# An antibody Fv against a bacterial WYL domain-containing protein

The starting design was an antibody Fv: VH: EVTLKESGPALVKPTQTLTLTCTFSGFSLSEPGVIVGWIRQPPGKALEWLANIYWNDKKIYNPSLKNRLTISKDTSKNQVVLTMTNMDPVDTATYYCARDLGERIDVWGQGTMVTVSS VL: DIQMTQSPSSLSASVGDRVTITCLASEDIGEVLAWYQQKPGKAPKLLIYAASNLQSGVPSRFSGSGSGTDYTLTISSLQPEDFATYYCQQYQYYRGTFGGGTKVEIK

Its target was a bacterial WYL domain-containing protein: MNQIIVDAINNKKMIEFKYNGGVRIVEPHCYGISTAGNESLRAYQVDGYSSSDPKDMKLFTLSKASDISLLEKHFDGPRPEYVRGDSAMSHIYCEL

Predicted starting complex, target first:
């Protein structure tokens, strides 16, 4: 369990991490274990790599992430497209 | 054992509204995280996702079809209903309902063929 | 939306052949990808999820690999019962998108 991600969700702060293809800046929404058994993050990507349509609610596999850091920038709360209780998670550590 | 079964008319005339019912067993749509979805497949063509309904009544639709689709559930009957308005011959397809686990679709119904013609 | 391009659209192979099917995403899908097998007249059946996880009851000759935008389904030794159409599906977003399918015909 990564405390940086828990703190970011609880305080509505953005995080930054390196993930396949480059750096991502996201609004973390749900942190847990996926139905596939992966430590995973549902997050709205606001900036970074994959800029053709980066603003969307994505499921990230955290074993592919490195250099996870908490940013000072806050966000308003859950995006309208977020489905609370995220069905892709078999166990939720923390969510908005 | 998880099963899903689609029911509804086999033939619909153009402009009519199609109503399909998914009846399932072996799980409940009241369980947190449970999704039931609809997917269609025109003869000889690829699968196309239509809509999902979640245990907490959240609904998500294929954007290209959202003006024509409505999904609802009756948790006490283990049923999900899809309606699709203004049917056209291009909507001729096999319609599947399925249990969705949020990153994969693990159980599919057998499908029901719907033909749209005069 | 994310477009999924499968190749080839069809292929013919002999029993015992190694068969490789590819799926290209229009952007990084983070290994959140499933593969389905569909035999004529039947509903699809889940084979692989999360790019490389074998679904319970699926023969070990099926495997999945890939990352980022490029994904592969491999059948290590084709069997007669593997005649089917195979679909990939990205599910990184709430709106899962299917590829166009690859039809595998047994010679």
């Amino acid at each position: 369990m990564n405390q940086i991600i828990v703190d970011a969700i609880n305080n509505k702060k953005m995080i930054e991490f390196k993930y396949n293809g480059g750096v991502r800046i996201v609004e973390p929404h749900c942190y847990g274990i996926s139905t596939a058994g992966n430590e995973s993050l549902r997050a709205y990507q606001v900036d970074g790599y994959s800029s053709s349509d980066p603003k969307d609610m994505k499921l990230f596999t955290l074993s592919k992430a490195s250099d996870i850091s908490l940013l000072e920038k806050h966000f308003d709360g859950p995006r309208p497209e977020y489905v609370r209780g995220d069905s892709a998670m078999s166990h939720i550590y923390c969510e908005l | 054992e998880v099963t899903l079964k689609e029911s509804g008319p086999a033939l619909v005339k153009p402009t009519q509204t199609l109503t399909l019912t998914c009846t399932f067993s072996g799980f409940s749509l009241s369980e947190p995280g449970v999704i039931v979805g609809w997917i269609r497949q025109p003869p000889g063509k690829a699968l196309e996702w239509l809509a999902n309904i979640y245990w907490n009544d959240k609904k998500i639709y294929n954007p290209s079809l959202k003006n024509r689709l409505t999904i609802s559930k009756d948790t006490s009957k283990n049923q999900v209903v899809l309606t699709m308005t203004n049917m056209d011959p291009v909507d001729t397809a096999t319609y599947y309902c399925a249990r969705d686990l949020g990153e994969r679709i693990d159980v599919w119904g057998q499908g029901t063929m719907v033909t749209v013609s005069s | 939306d994310i477009q999924m391009t499968q190749s080839p659209s069809s292929l013919s192979a002999s029993v015992g052949d190694r068969v490789t099917i590819t799926c290209l995403a229009s952007e990084d899908i983070g290994e959140v990808l499933a593969w389905y097998q569909q035999k004529p007249g039947k509903a699809p059946k889940l084979l692989i999820y999360a790019a490389s996880n074998l679904q319970s009851g699926v023969p070990s000759r099926f495997s999945g690999s890939g990352s980022g935008t490029d994904y592969t389904l491999t059948i290590s030794s084709l069997q007669p019962e593997d005649f089917a159409t195979y679909y990939c599906q990205q599910y990184q977003y709430y709106r899962g998108t299917f590829g166009g399918g690859t039809k595998v015909e047994i010679k």

All structures and outcomes here were predicted by a structural model and have not been verified by experiment. Binder residues carry H: (heavy) or L: (light), target residues have no prefix, and numbering is sequential along each chain.

CDR-H1 and CDR-H2 lay along the target's P80–M89 loop, while CDR-H3 met S34–A36. CDR-L1 reached N20, R24, S50, S52 and K64. CDR-L3 ran beside the D56–L59 strand, with L:Y94 between R42, M57 and the P80–M89 loop.

## The heavy-chain loops and flanking light-chain contacts

Step 1 made H:R104Y/L:R95N. H:R104 had hydrogen-bonded to T35, and L:R95 had formed a salt bridge with D56. After these substitutions, the binder was predicted to hold the target more loosely than the starting design, which remained the incumbent. The tyrosine only grazed T35, and the asparagine found no lasting partner. Extra packing by H:Y54 and H:E103 apparently did not repay the lost polar contacts.

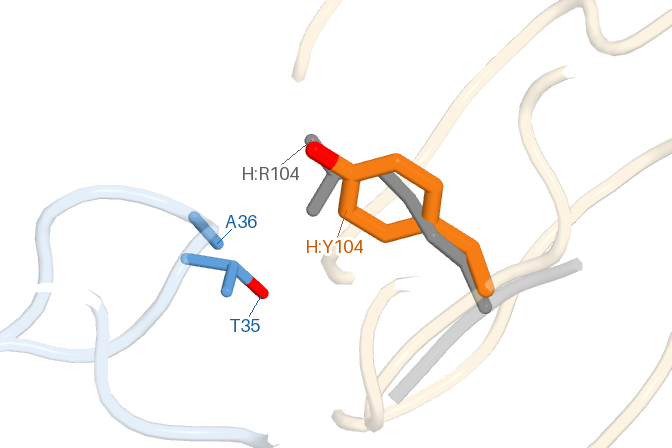
H:R104Y near T35 and A36, with the old side chain gray, the new one orange and target residues blue. Here and below, any dashes link polar atoms that lie close in one sampled model; some don't hold up in repeat predictions, and the text doesn't count them.

Step 2 made H:N56Y/L:E31D. H:N56 had hydrogen-bonded to the R84 backbone, while L:E31 had bonded to N20 and rested against K64. Per the model, binding moved sharply downward. The variant could not be placed reliably, leaving its contacts unknown. Tyrosine may have been too bulky for the asparagine's site, but neither substitution was tested alone.

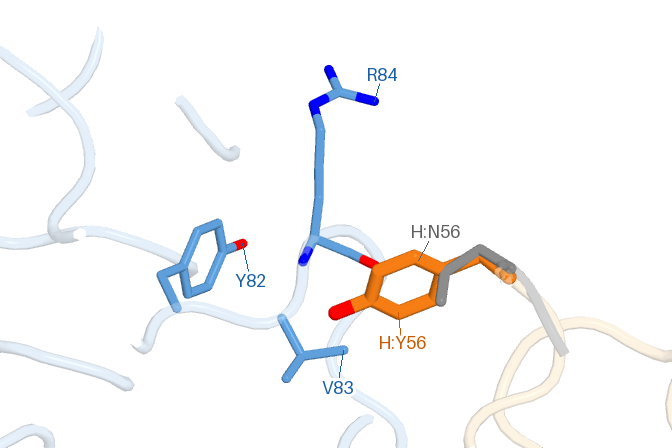
H:N56Y laid onto the earlier design's pose, beside Y82, V83 and R84.

Step 3 made H:I35G/H:G102R/L:Y93T. H:I35 had leaned on S87, H:G102 had brushed R42, S87 and A88, and L:Y93 had covered D56 and K58. Predicted affinity was severely compromised. The arginine reached V83 and S87, the threonine kept only D56, and H:G35 lost touch. Hydrogen bonds from H:G33 to S87, H:N56 to R84 and H:E103 to the T35 backbone disappeared, suggesting that redistributing bulk unsettled the heavy-chain loops.

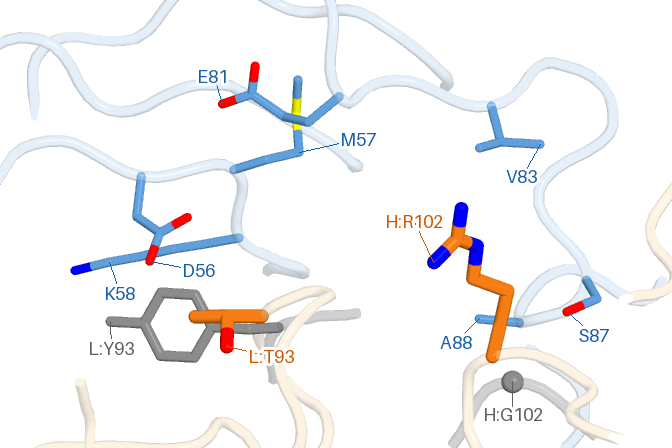
H:G102R and L:Y93T with D56, K58, V83 and S87.

Step 4 made H:N56H/H:K58R/H:E103S. H:N56 and H:K58 had bonded to the backbones of R84 and P80, respectively, with the lysine also touching V83. H:E103 had hydrogen-bonded across S34–A36. With these substitutions, modelled binding appeared greatly diminished. No dependable pose emerged, perhaps because several backbone-directed bonds, which need precise reach, were disturbed together.

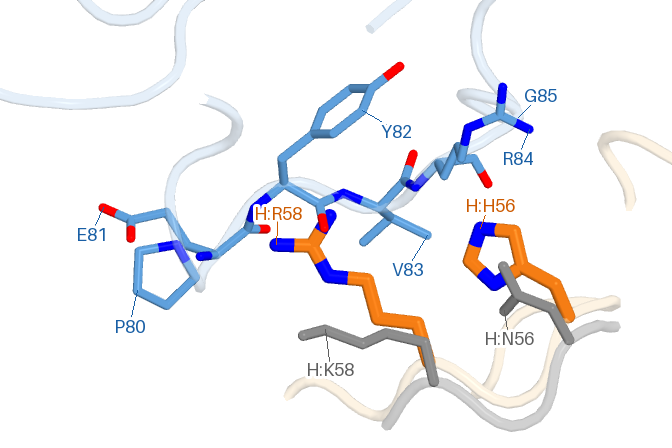
H:K58R and H:N56H laid onto the earlier design's pose, along P80–G85.

## The light chain along the D56–T61 strand

Step 5 made L:Y93W/L:Y94R. L:Y93 had lain over D56 and K58. L:Y94 had nestled among R42, M57 and E81–V83, bonding to D86 and the V83 backbone. From what the model said, the pair likely diminished binding greatly. The binder's placement became uncertain. Plausibly, arginine could not replace the ring's packing and brought positive charge too near R42.

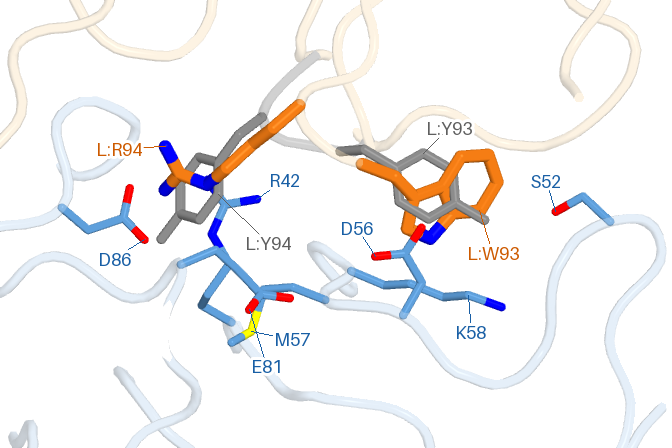
L:Y94R and L:Y93W with R42, D56–K58, E81 and D86.

Step 6 made L:E31D/L:Y93I, replacing the glutamate at N20 and K64 and the tyrosine at D56 and K58. The bottom line was improved predicted binding, and this variant became the incumbent. L:D31 gave up N20 but formed a salt bridge with K64, and L:I93 rested on D56. The L:G30 backbone gained a bond to T61, although L:Q92 lost its bond to R42 and L:D1 neared the like-charged D56. The shorter acid may have suited K64 better. Its success here also pointed to H:N56Y as the likelier problem in step 2.

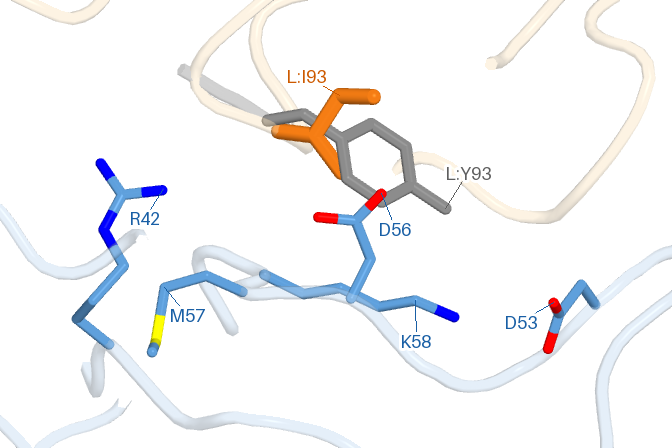
L:Y93I beside D56, M57 and K58.

Step 7 made H:P32R/L:E27Y. The proline had made no stable contact, while L:E27 had bonded to S50 and S52 and paired with K58. Afterwards, the binder was predicted to hold the target more tightly than the incumbent did, and both substitutions were kept. H:R32 hydrogen-bonded to the backbones of G85, D86 and M89, and L:Y27 lay against S52–P54. Arginine suits exposed carbonyls and aromatic rings pack well against proline, so either could have contributed.

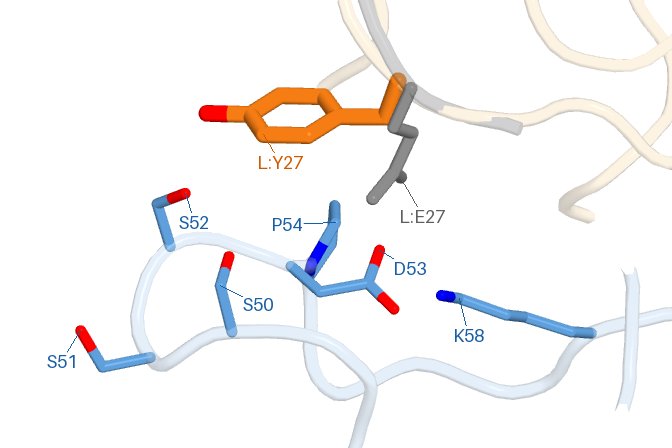
L:E27Y with S50–P54 and K58.

Step 8 made H:W55F/L:Y91K/L:Q92F. H:W55 had covered G85, and L:Y91 had skimmed R42 and L59. L:Q92 had touched K58 and bonded to the L59 backbone. Per the model, binding moved upward, and all three were carried forward. H:F55 still covered G85, while L:K91 had no persistent contact. L:F92 kept the backbone pairing with L59, regained the bond to R42 and packed along K58–F60. H:E103 and L:I93 also gained packing. Broader nonpolar contact with the strand was a plausible cause, though it was not isolated.

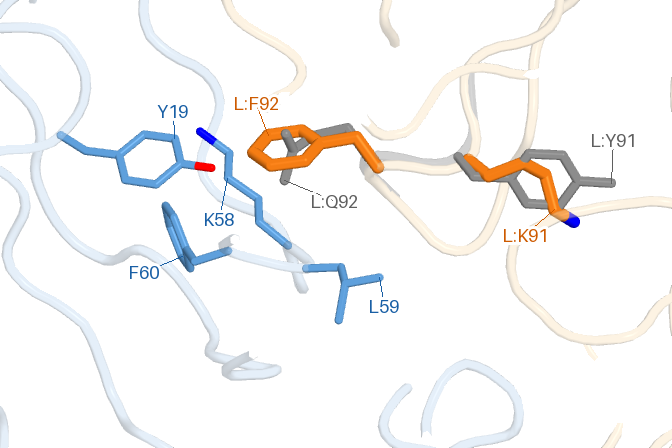
L:Q92F and L:Y91K with Y19 and K58–F60.

Step 9 made L:G30V/L:R95H. The glycine backbone had bonded to T61, and the arginine had paired with D56. Predicted affinity was heavily compromised. Valine touched Y19, T61 and K64, but the backbone bond vanished, as did the packing of L:D31 on K64 and L:Y94 on Y82. Histidine did not engage D56. Crowding in CDR-L1, loss of the salt bridge as in step 1, or both could explain this.

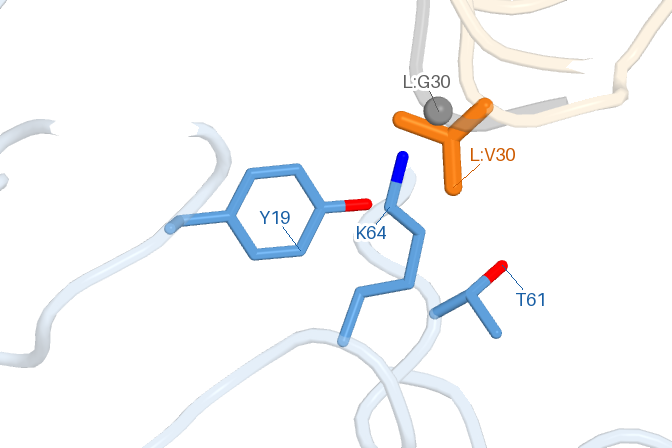
L:G30V among Y19, T61 and K64.

## The S34–A36 and S50–P54 segments

Step 10 made H:I35G/H:E103Q. H:I35 had contacted S87, while H:E103 had bonded across S34–A36 and packed against L59 and A88. With this pair, modelled binding appeared much diminished. Glutamine kept the side-chain bonds to S34 and T35 but lost those to the T35 and A36 backbone, where a carboxylate is probably the better acceptor. Glycine left S87 uncovered, and H:R32 traded its backbone bonds for a salt bridge with E95.

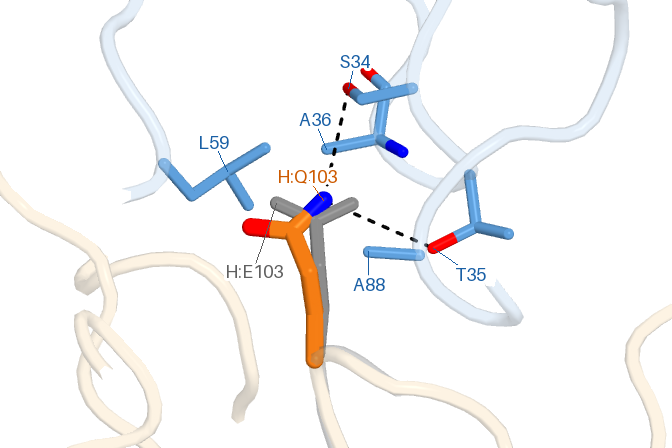
H:E103Q with S34–A36, L59 and A88.

Step 11 made H:I60G/L:Y27D. H:I60 had scarcely reached E81 and V83, while L:Y27 had lain along S52–P54 and bonded to the S52 backbone. According to the model, the pair likely had little effect on binding, so the incumbent stayed. Glycine made no lasting contact, and aspartate hydrogen-bonded along S50–S52. Those bonds may have offset the loss of ring packing and of the salt bridge between L:D28 and R24.

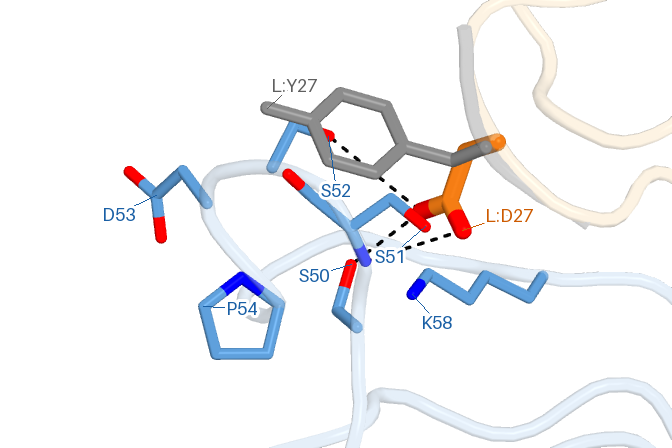
L:Y27D beside S50–P54 and K58.

## CDR-L3 and the surrounding loops

Step 12 made L:F92L/L:Y94E. L:F92 had lined K58–F60 and bonded to R42, and L:Y94 had filled the site between R42, M57, E81–V83 and D86. The bottom line was poorer predicted binding. Leucine kept only K58 and the L59 backbone pairing, while glutamate merely brushed R42 and E81. Lost aromatic packing and tyrosine hydrogen bonds were the likely cost.

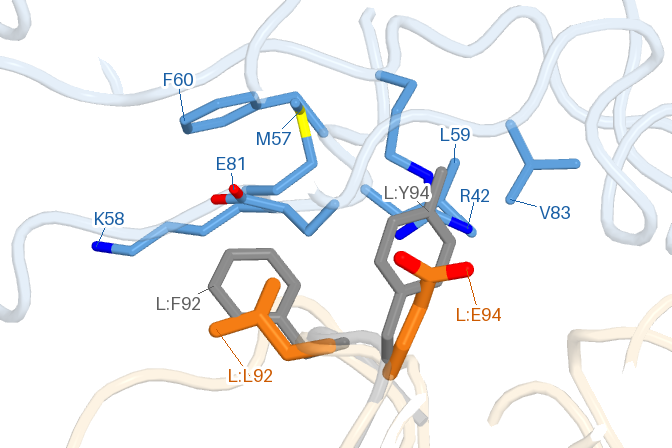
L:F92L and L:Y94E with R42, M57–F60, E81 and V83.

Step 13 made H:F55S/L:I93R. H:F55 had covered G85, and L:I93 had touched D56 and K58. Afterwards, the binder was expected to hold the target far more loosely than the incumbent did. Arginine reached P54 and formed a salt bridge with D56, but serine left G85, and the bonds from H:R32 to D86 and L:F92 to R42 broke. The new charge pair apparently could not offset those losses.

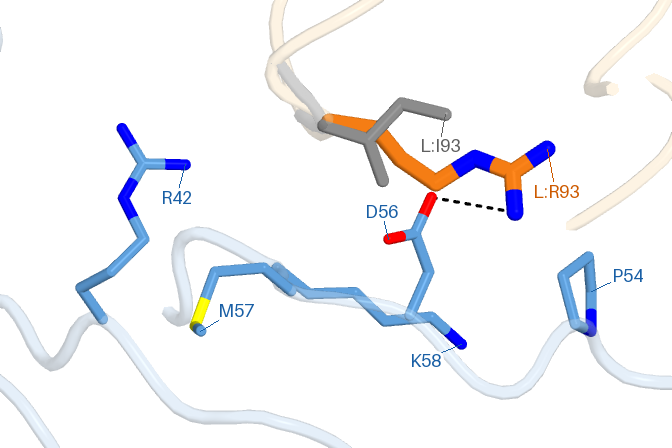
L:I93R with R42, P54 and D56–K58.

Step 14 made H:R32P/H:E103Q/L:I93Y. H:R32 had held the G85, D86 and M89 backbones, H:E103 had engaged S34–A36, L59 and A88, and L:I93 had met D56 and K58. Computed affinity was badly compromised. Tyrosine added contact with P54, but proline made none, glutamine again missed the T35 and A36 backbone, and L:Y94 released D86. As in step 10, losing both sets of heavy-chain bonds to target backbone probably mattered most.

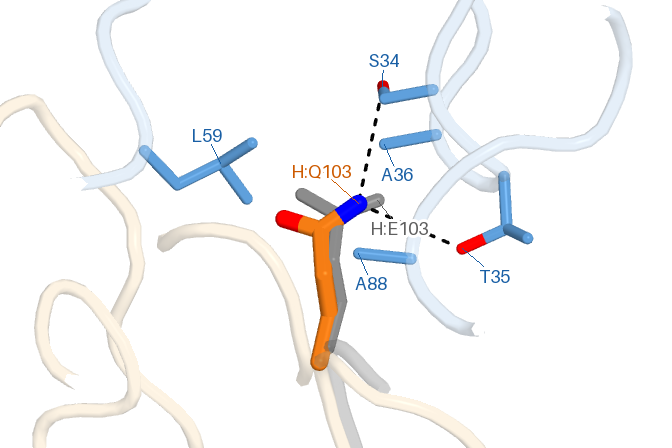
H:E103Q beside S34, T35, A36, L59 and A88.

Step 15 made L:Y27E/L:F92Q/L:I93Y, restoring starting residues. The outgoing side chains had packed against S52–P54, K58–F60, and D56 and K58, respectively. With these reversions, modelled binding appeared diminished. Glutamate bonded to S52 and paired with K58, glutamine added a bond to the L59 backbone but lost F60, and tyrosine spanned D56–K58. The added polar contacts seemed worth less than the packing they replaced.

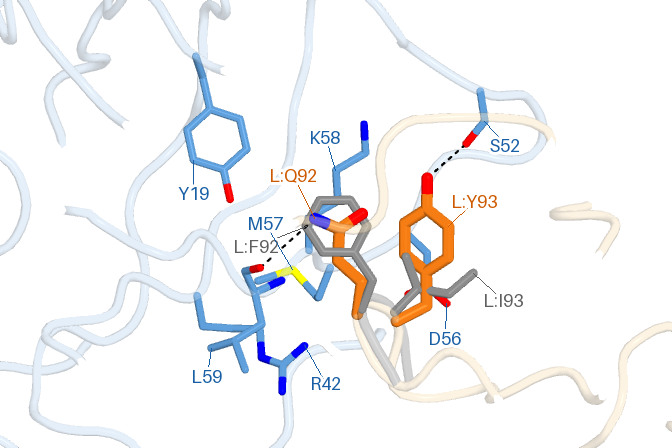
L:F92Q and L:I93Y with R42 and D56–L59.

## The whole interface

The best design came from step 8 and was predicted to bind far better than the start. It carried H:P32R/H:W55F and L:E27Y/L:E31D/L:Y91K/L:Q92F/L:Y93I.

Final sequence: VH: EVTLKESGPALVKPTQTLTLTCTFSGFSLSERGVIVGWIRQPPGKALEWLANIYFNDKKIYNPSLKNRLTISKDTSKNQVVLTMTNMDPVDTATYYCARDLGERIDVWGQGTMVTVSS VL: DIQMTQSPSSLSASVGDRVTITCLASYDIGDVLAWYQQKPGKAPKLLIYAASNLQSGVPSRFSGSGSGTDYTLTISSLQPEDFATYYCQQKFIYRGTFGGGTKVEIK

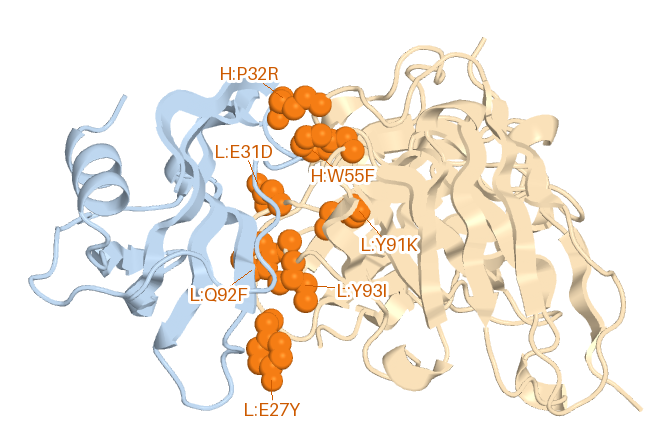
The final complex, with the target pale blue, the binder pale orange and side chains that differ from the start as orange spheres.

Because substitutions always came in groups, preferences at single positions remained inferences. On the heavy chain, the predictions favored polar side chains that reached target backbone: H:R32, H:N56 and H:K58 along P80–M89, and the H:E103 carboxylate at T35 and A36. They favored aromatic rings at L:F92, L:Y94 and H:F55, a short acid at L:D31 facing K64, and arginine at L:R95 facing D56. Isoleucine was the best-supported choice at L:93, while L:27 appeared to accept either ring packing or hydrogen bonding.

The predictions argued against adding bulk at L:G30, H:N56 or H:G102, stripping the side chains of H:I35 or H:F55, neutralizing H:E103 or L:R95, and putting a charge in place of L:Y94.